# Reading an antibody interface on an MmcQ/YjbR family protein

Let's begin with the surface our antibody covers. It is a largely helical patch on an MmcQ/YjbR family DNA-binding protein from Bacillota, where leucines and tyrosines lie among glutamines and charged side chains. Every structure and binding effect here is computed rather than measured.

The target sequence: MNKKELAAHCLTQTGAREDYPFGPDPLVMKVASKMFALISDEGGFDNIALKCEPETAYLLRQQYAAVKPGYHLNKQHWNTVVMDGTVPDEEIRAMIDHSYALVARKLTRAEKQSLGL

Our starting Fv, with heavy and light variable domains: VH: EVQLVQSGAEVKKPGASVKVSCKASGYTSTFSILHWVRQAPGQGLEWIGGIPPNSGKTKYRQKFQGRVTMTADTSTSTVYMELSSLRSEDTAVYYCARLTLILRDRLARLGDMVWGQGTLVTVSS VL: DVQVTQSPSSLSASVGDRVTITCRSSQSINKNSFLNYLSWYLHKPGKAPQLLIYETSNRASGVPDRFSGSGSGTDFTLTISSLQPEDFATYYCMQSRDMQLTFGQGTKVEIK

Predicted starting complex, target first:
């Protein structure tokens, strides 16, 4: 998947929106005020940082060399996935969905109601 | 519908090495770890180590460090375990087993564990 | 490292008996930390281990209702409500953590 395809899948999530709080890179995907994905092309490959439970994040990093601790993020709760072709697209989509679900669960009741969650 | 098929029984002398293969047939998940487990006569199940086939990042039980090497050939869907400096106490049935991580419906869980048929390795003079 | 202690090491029973096997982990199993931490297996000589219970209490496909699992934290139980002739085997609990598997020592269930 490339940067555009990653963003498109993120935007299929309820209440997902794009933001550029740090300029044109990274593209930040948010639900309400919370980040669930950061999409960048720094370092020669498109990449996406995604939230993950610490034990699941560890296992994913053991499965794929392309899955690394989150850049400038809490390394126990964030992975960076490099789009080097070694991780199947279906699994990248599952990691996006997982990150969104983790972040959406921690929204306030008011935020959830406002978004229809 | 994944099946794990192991190589046949082996007889070895002390000091030799053995290499057991484990081939996956049918659909295989990319989120998996191939484990090796043995049972010596009169003993329980003993974990030897595991390998995620895509990364090759092995983890071995400390007891086997320095004597075991696990490798994967993803082009043939085959994992190998090599045990060196064999002793009579290494006589056992060796099993491969696959454990899968599933990110289903936005949840993470460990999936089914699938076992190979076992390979008898006999170490005798 | 995780230690898993299984009890008893063996027992004798008759067909129709209720059998209880316990397993204690040296580390608490956290449902939010790992998903399939404790499982129960049946093992007969010459055959691969057979999964009975996964995630503490869920019966694997095709496993009869007489098998049940329970427990939390560090203490777990496998129960066979009415032992059948095919249930004479060795039973193992297994914990998965950080890519490492840990088996209990096994419980051999023998005919009385």
């Amino acid at each position: 998947m490339n940067k555009k395809e990653l963003a498109a899948h993120c935007l299929t999530q309820t209440g997902a929106r794009e933001d550029y709080p740090f300029g044109p890179d990274p593209l930040v995907m948010k639900v309400a005020s919370k980040m669930f994905a950061l999409i960048s092309d720094e370092g020669g490959f498109d990449n996406i940082a995604l939230k993950c439970e610490p034990e699941t994040a560890y296992l994913l990093r053991q499965q794929y060399a392309a899955v690394k601790p989150g850049y400038h993020l809490n390394k126990q709760h964030w992975n960076t996935v490099v789009m080097d072709g070694t991780v199947p697209d279906e699994e990248i989509r599952a990691m996006i969905d997982h990150s969104y679900a983790l972040v959406a669960r921690k929204l306030t009741r008011a935020e959830k109601q406002s978004l229809g969650l | 519908e994944v099946q794990l098929v192991q190589s046949g029984a082996e007889v070895k002398k002390p000091g030799a090495s053995v290499k057991v293969s484990c081939k996956a047939s049918g659909y295989t998940s990319t989120f998996s770890i191939l484990h090796w487990v043995r049972q010596a006569p009169g003993q329980g199940l003993e974990w030897i180590g595991g390998i995620p086939p895509n990364s090759g990042k092995t983890k071995y039980r400390q007891k086997f460090q320095g004597r075991v090497t696990m490798t994967a050939d993803t082009s043939t869907s085959t994992v190998y375990m090599e045990l060196s400096s064999l002793r009579s106490e290494d006589t056992a049935v060796y099993y491969c087993a696959r454990l899968t991580l599933i990110l289903r419906d936005r949840l993470a869980r460990l999936g089914d564990m699938v076992w190979g048929q076992g390979t008898l390795v006999t170490v005798s003079s | 490292d995780v230690q898993v202690t299984q009890s008893p090491s063996s027992l004798s029973a008759s067909v129709g008996d209720r059998v209880t096997i316990t397993c204690r982990s040296s580390q608490s199993i956290n449902k939010n930390s790992f998903l399939n931490y404790l499982s129960w297996y049946l093992h007969k000589p010459g055959k691969a281990p057979q999964l009975l219970i996964y995630e503490t209490s869920n019966r694997a496909s095709g496993v009869p209702d007489r098998f049940s699992g329970s427990g939390s934290g560090t203490d777990f139980t496998l129960t066979i409500s009415s032992l059948q002739p095919e249930d004479f085997a060795t039973y193992y609990c297994m914990q998965s953590r950080d890519m490492q598997l840990t088996f209990g020592q096994g419980t051999k269930v023998e005919i009385k």

Numbering runs sequentially along each chain, following no antibody scheme. At the outset, heavy CDR1 and CDR2 gather around target Q62, Q63 and Y64. Heavy CDR3 reaches from target T56 and L59 to the helix carrying H98, while light CDR3 meets target Y58 and Q62. We compare each candidate with the best design so far, which we call the template.

## Heavy P52→F

When heavy P52→F is introduced into the template, predicted binding improves greatly. This CDR2 proline rests against target Q62 and Q63, and so does the phenylalanine, whose broad ring plausibly covers them better. Elsewhere, the light F34 backbone gains a hydrogen bond to target E55, and light L35 settles against target Y58 and L59. Heavy F31 loses target L60, and light M99 loses target Q62. This candidate becomes the template.

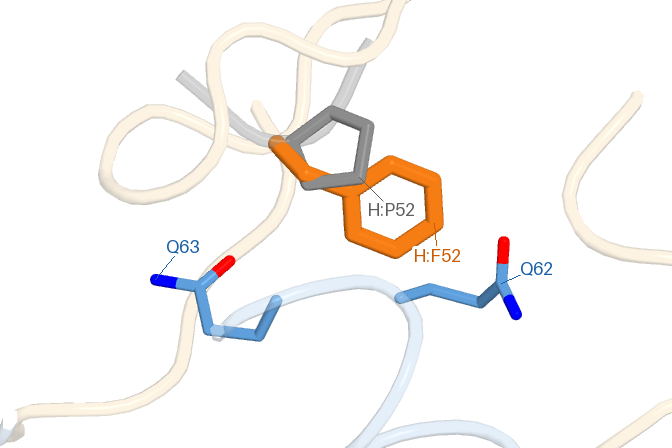
Heavy P52→F beside target Q62 and Q63, with the old side chain in gray, the new one in orange and target residues in blue. Only one of the repeated predictions is pictured each time, with dashes for its possible hydrogen bonds; the description keeps to bonds found in a majority of the models.

## Heavy D105→P

Heavy D105→P renders the antibody a weaker binder in the prediction. The CDR3 aspartate has no steady partner, whereas proline touches target D97 and hydrogen-bonds through its backbone to target H98. Other contacts appear too, but neighboring heavy R106 loses target Q13, D97 and Y100. Proline may constrain the loop at its neighbor's expense, and we keep the aspartate.

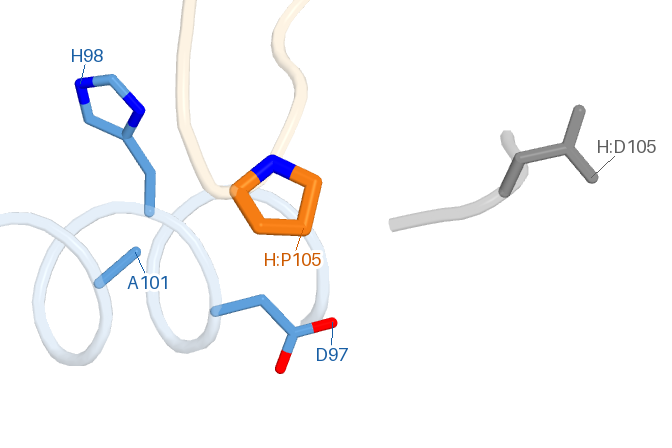
Heavy D105→P with target D97, H98 and A101, the old binder laid onto the new pose.

## Heavy T30→H + light L35→E

Introducing heavy T30→H + light L35→E is expected to lower binding sharply. In the template, heavy T30 only grazes target Q63, Y64 and E91, while light L35, in CDR1, lies against target E55, Y58 and L59. The candidate yields no reliable pose. A glutamate beside target E55 could bring repulsion and spoil hydrophobic packing, but we cannot separate its effect from the histidine's. Neither mutation stays.

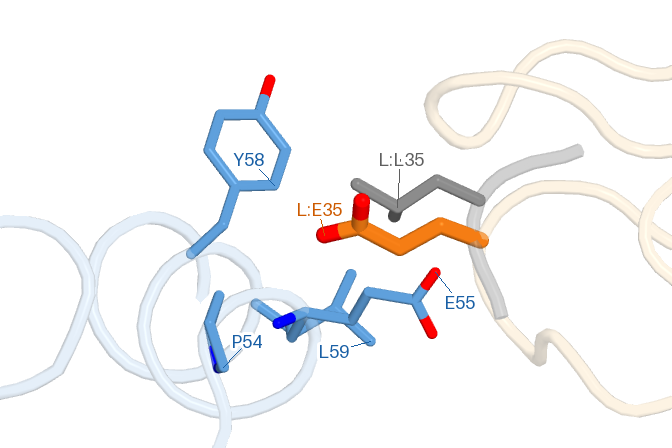
Light L35→E with target P54, E55, Y58 and L59.

## Heavy K57→Y

We come to heavy K57→Y, and relative to the template, predicted binding deteriorates badly. The CDR2 lysine leans on target Q62. A rigid ring may fit poorly where a flexible, charged chain lies, although the new complex is too uncertain to show this. We keep the lysine.

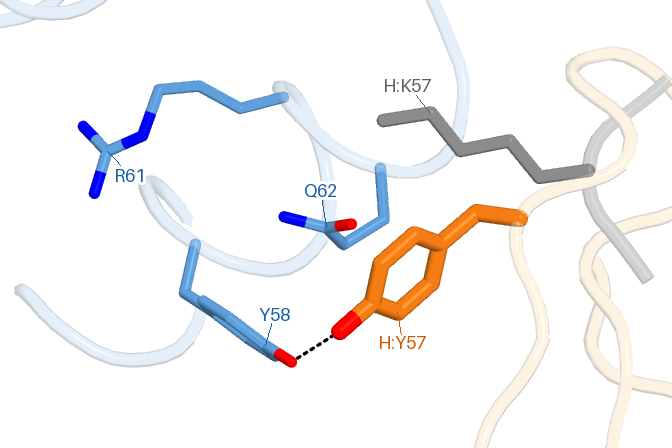
Heavy K57→Y near target Y58, R61 and Q62.

## Heavy F52→R

Incorporating heavy F52→R is predicted to reduce affinity severely. We give up the ring against target Q62 and Q63, and no dependable arrangement emerges. Arginine is large too, so size alone seems insufficient. The phenylalanine stays.

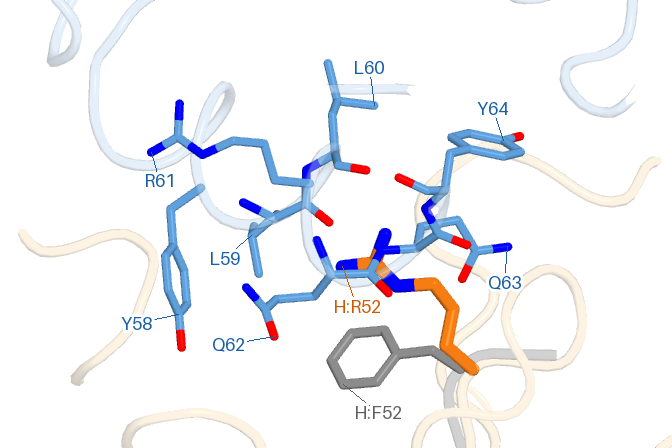
Heavy F52→R laid onto the earlier pose, along target Y58 through Y64.

## Heavy S55→I + heavy L101→I

When heavy S55→I + L101→I enters the template, modelled binding is greatly weakened. Heavy S55 hydrogen-bonds to the backbone of target Q62 and Q63, and heavy L101, in CDR3, contacts target L60. The candidate cannot be placed with confidence. Isoleucine lacks serine's hydroxyl and branches closer to the backbone than leucine, so either mutation could be responsible. We drop both.

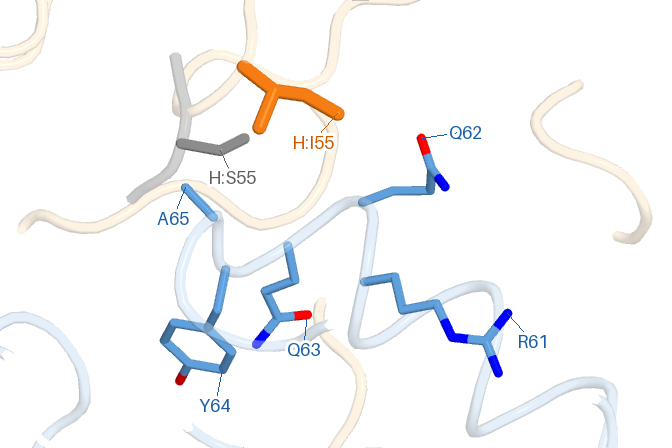
Heavy S55→I beside target R61 through A65.

## Heavy F52→I

Heavy F52→I makes the antibody far less potent in computed binding, and its contacts cannot be read reliably. Hydrophobicity alone apparently does not satisfy target Q62 and Q63. With proline, arginine and isoleucine all trailing, we can infer a preference for a flat aromatic face, and we retain phenylalanine.

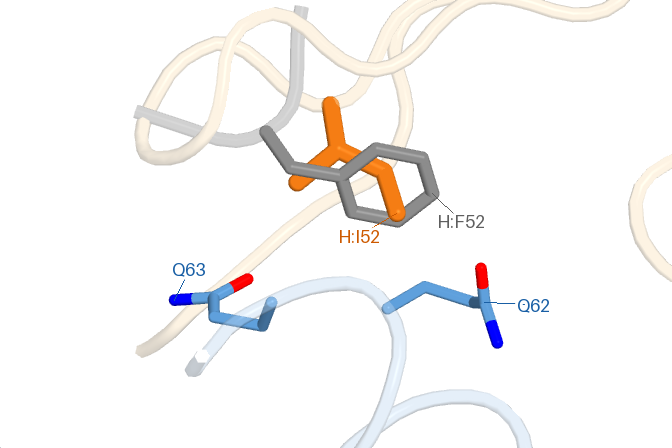
Heavy F52→I with target Q62 and Q63.

## Heavy S32→Q + light S33→N

Introducing heavy S32→Q + light S33→N lowers predicted binding steeply. Both sit in CDR1 loops. Heavy position 32 skims target Q63 before and after. Light S33 hydrogen-bonds to target E55, whereas asparagine merely touches it, and the bond from the light F34 backbone to that glutamate also disappears. Heavy N54 and R106 lose packing against target Y64 and Y100, respectively. The short hydroxyl may suit the carboxylate better, but the mutations are not tested separately. The template stands.

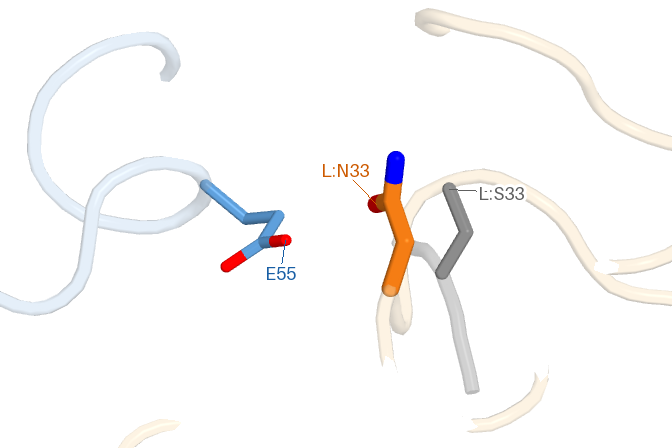
Light S33→N next to target E55.

## Light F34→L + light M99→I

Now take light F34→L + M99→I: relative to the template, predicted binding improves. Leucine keeps the backbone hydrogen bond to target E55 and the contact with target L59, and adds packing against that glutamate. In light CDR3, isoleucine only brushes target L59, where methionine sits more snugly. Light D98 gains a hydrogen bond to target Y58, and heavy F31 replaces heavy L101 against target L60. The loops may seat better, though neither mutation can take sole credit. Both go forward.

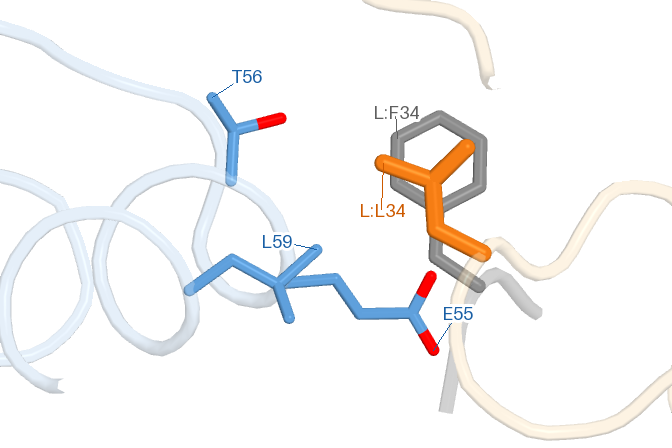
Light F34→L with target E55, T56 and L59.

## Heavy F31→T

Incorporating heavy F31→T is expected to cut affinity drastically. This CDR1 ring lies against target L59, L60 and Q63, while its backbone hydrogen-bonds to target E91. Threonine gives no trustworthy pose, and is probably too small and polar to cover those leucines. We keep the ring.

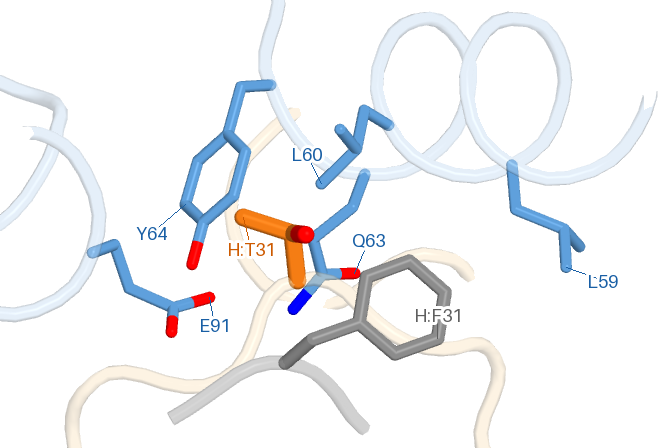
Heavy F31→T laid onto the earlier pose, with target L59, L60, Q63, Y64 and E91.

## Heavy K59→F

When heavy K59→F is introduced, predicted binding is essentially unchanged. The CDR2 lysine hardly reaches target Y58, and phenylalanine finds no lasting partner. Heavy L101 regains target L60, while light D98 loses its hydrogen bond to target Y58. The position looks peripheral, and the template keeps its lysine.

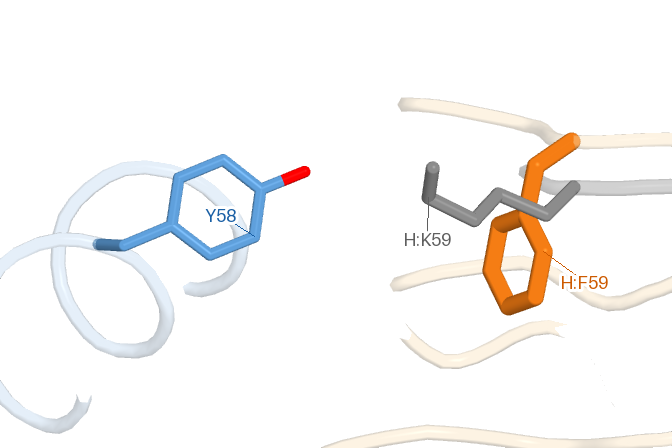
Heavy K59→F with target Y58.

## Heavy L107→G

Heavy L107→G renders the antibody a stronger predicted binder. The CDR3 leucine makes only glancing contact with target H98 and R105, as glycine does with target E53, T56 and H98. So look elsewhere. The heavy R104 backbone now hydrogen-bonds to target H98, heavy N54 bonds to the target T86 backbone, and heavy T30 packs against target Y64. Heavy L101 and R106 let go of target L59 and A101, respectively. Less bulk or greater backbone freedom may let the loops settle. This becomes our template.

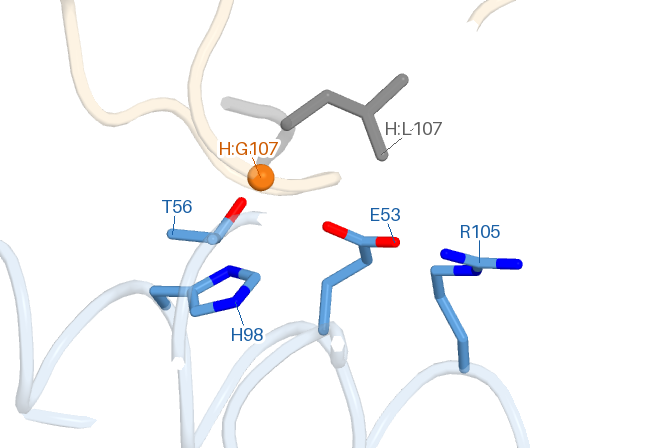
Heavy L107→G with target E53, T56, H98 and R105.

## Heavy S55→P

Introducing heavy S55→P is predicted to lower binding greatly. Serine's hydrogen bonds to the backbone of target Q62 and Q63 give way to simple packing against Q63. Heavy N54 loses its packing against target Q63 and Y64, and new hydrogen bonds from heavy K57 and K59 evidently do not compensate. Proline, like isoleucine earlier, has no hydroxyl, and it also lacks a backbone NH, which may explain the loss. Serine stays.

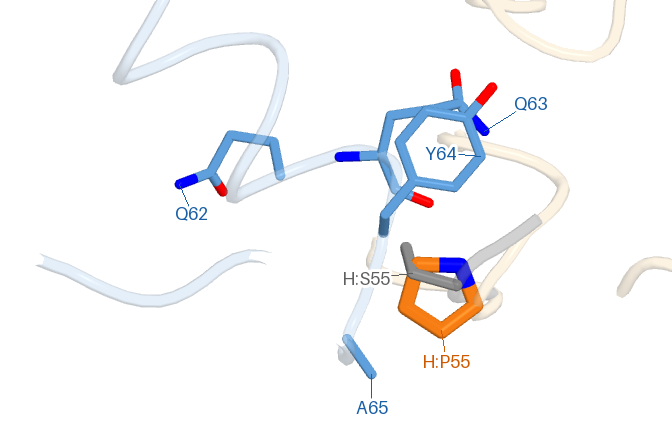
Heavy S55→P beside target Q62, Q63, Y64 and A65.

## Heavy S32→P

With heavy S32→P, computed binding deteriorates sharply relative to the template. The backbone hydrogen bond to target Q63 is replaced by packing, and the pose shifts. Heavy T30 loses its hydrogen bonds to target Q63 and Y64 and its contact with target P88. Proline's ring probably disrupts the backbone geometry that CDR1 presents, so we keep the serine.

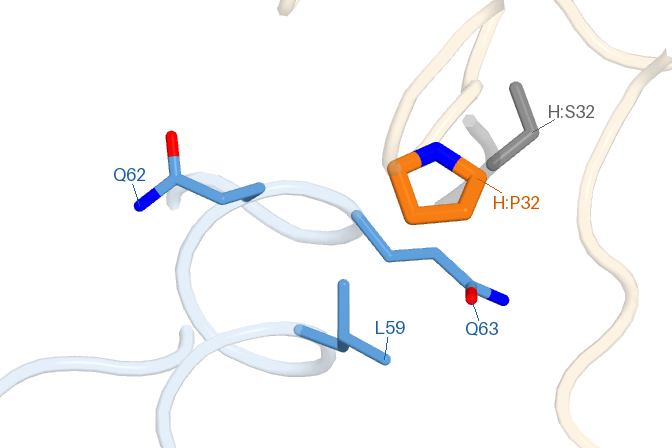
Heavy S32→P with target L59, Q62 and Q63, the old binder laid onto the new pose.

## The resulting design

Our best design carries heavy P52→F + heavy L107→G + light F34→L + light M99→I. It is predicted to bind far better than the start, with a confidently modelled interface.

Its sequence: VH: EVQLVQSGAEVKKPGASVKVSCKASGYTSTFSILHWVRQAPGQGLEWIGGIFPNSGKTKYRQKFQGRVTMTADTSTSTVYMELSSLRSEDTAVYYCARLTLILRDRGARLGDMVWGQGTLVTVSS VL: DVQVTQSPSSLSASVGDRVTITCRSSQSINKNSLLNYLSWYLHKPGKAPQLLIYETSNRASGVPDRFSGSGSGTDFTLTISSLQPEDFATYYCMQSRDIQLTFGQGTKVEIK

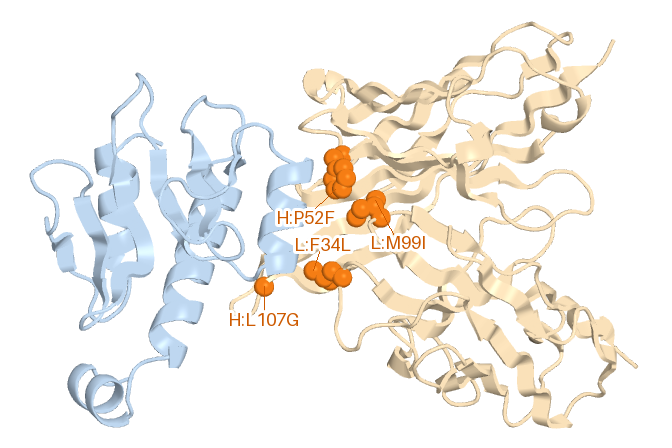
The whole final complex, with the target in pale blue, the binder in pale orange and side chains that differ from the start as orange spheres.

So what does this target want? The predictions favor aromatic rings at heavy 31, over target L59 and L60, and at heavy 52, against target Q62 and Q63. Around them, they favor small serines at heavy 32 and 55, preserving hydrogen bonds to the same glutamines, and a flexible lysine at heavy 57. In heavy CDR3, glycine is preferred to leucine at 107, with the nearby backbone engaging target H98.

On the light chain, the favored arrangement is serine at 33 bonding to target E55, with leucines at 34 and 35 covering target L59, though this evidence comes from paired mutations. The predictions argue against proline at heavy 32, 55 or 105, against giving up either heavy-chain ring, and, more tentatively, against placing negative charge beside target E55.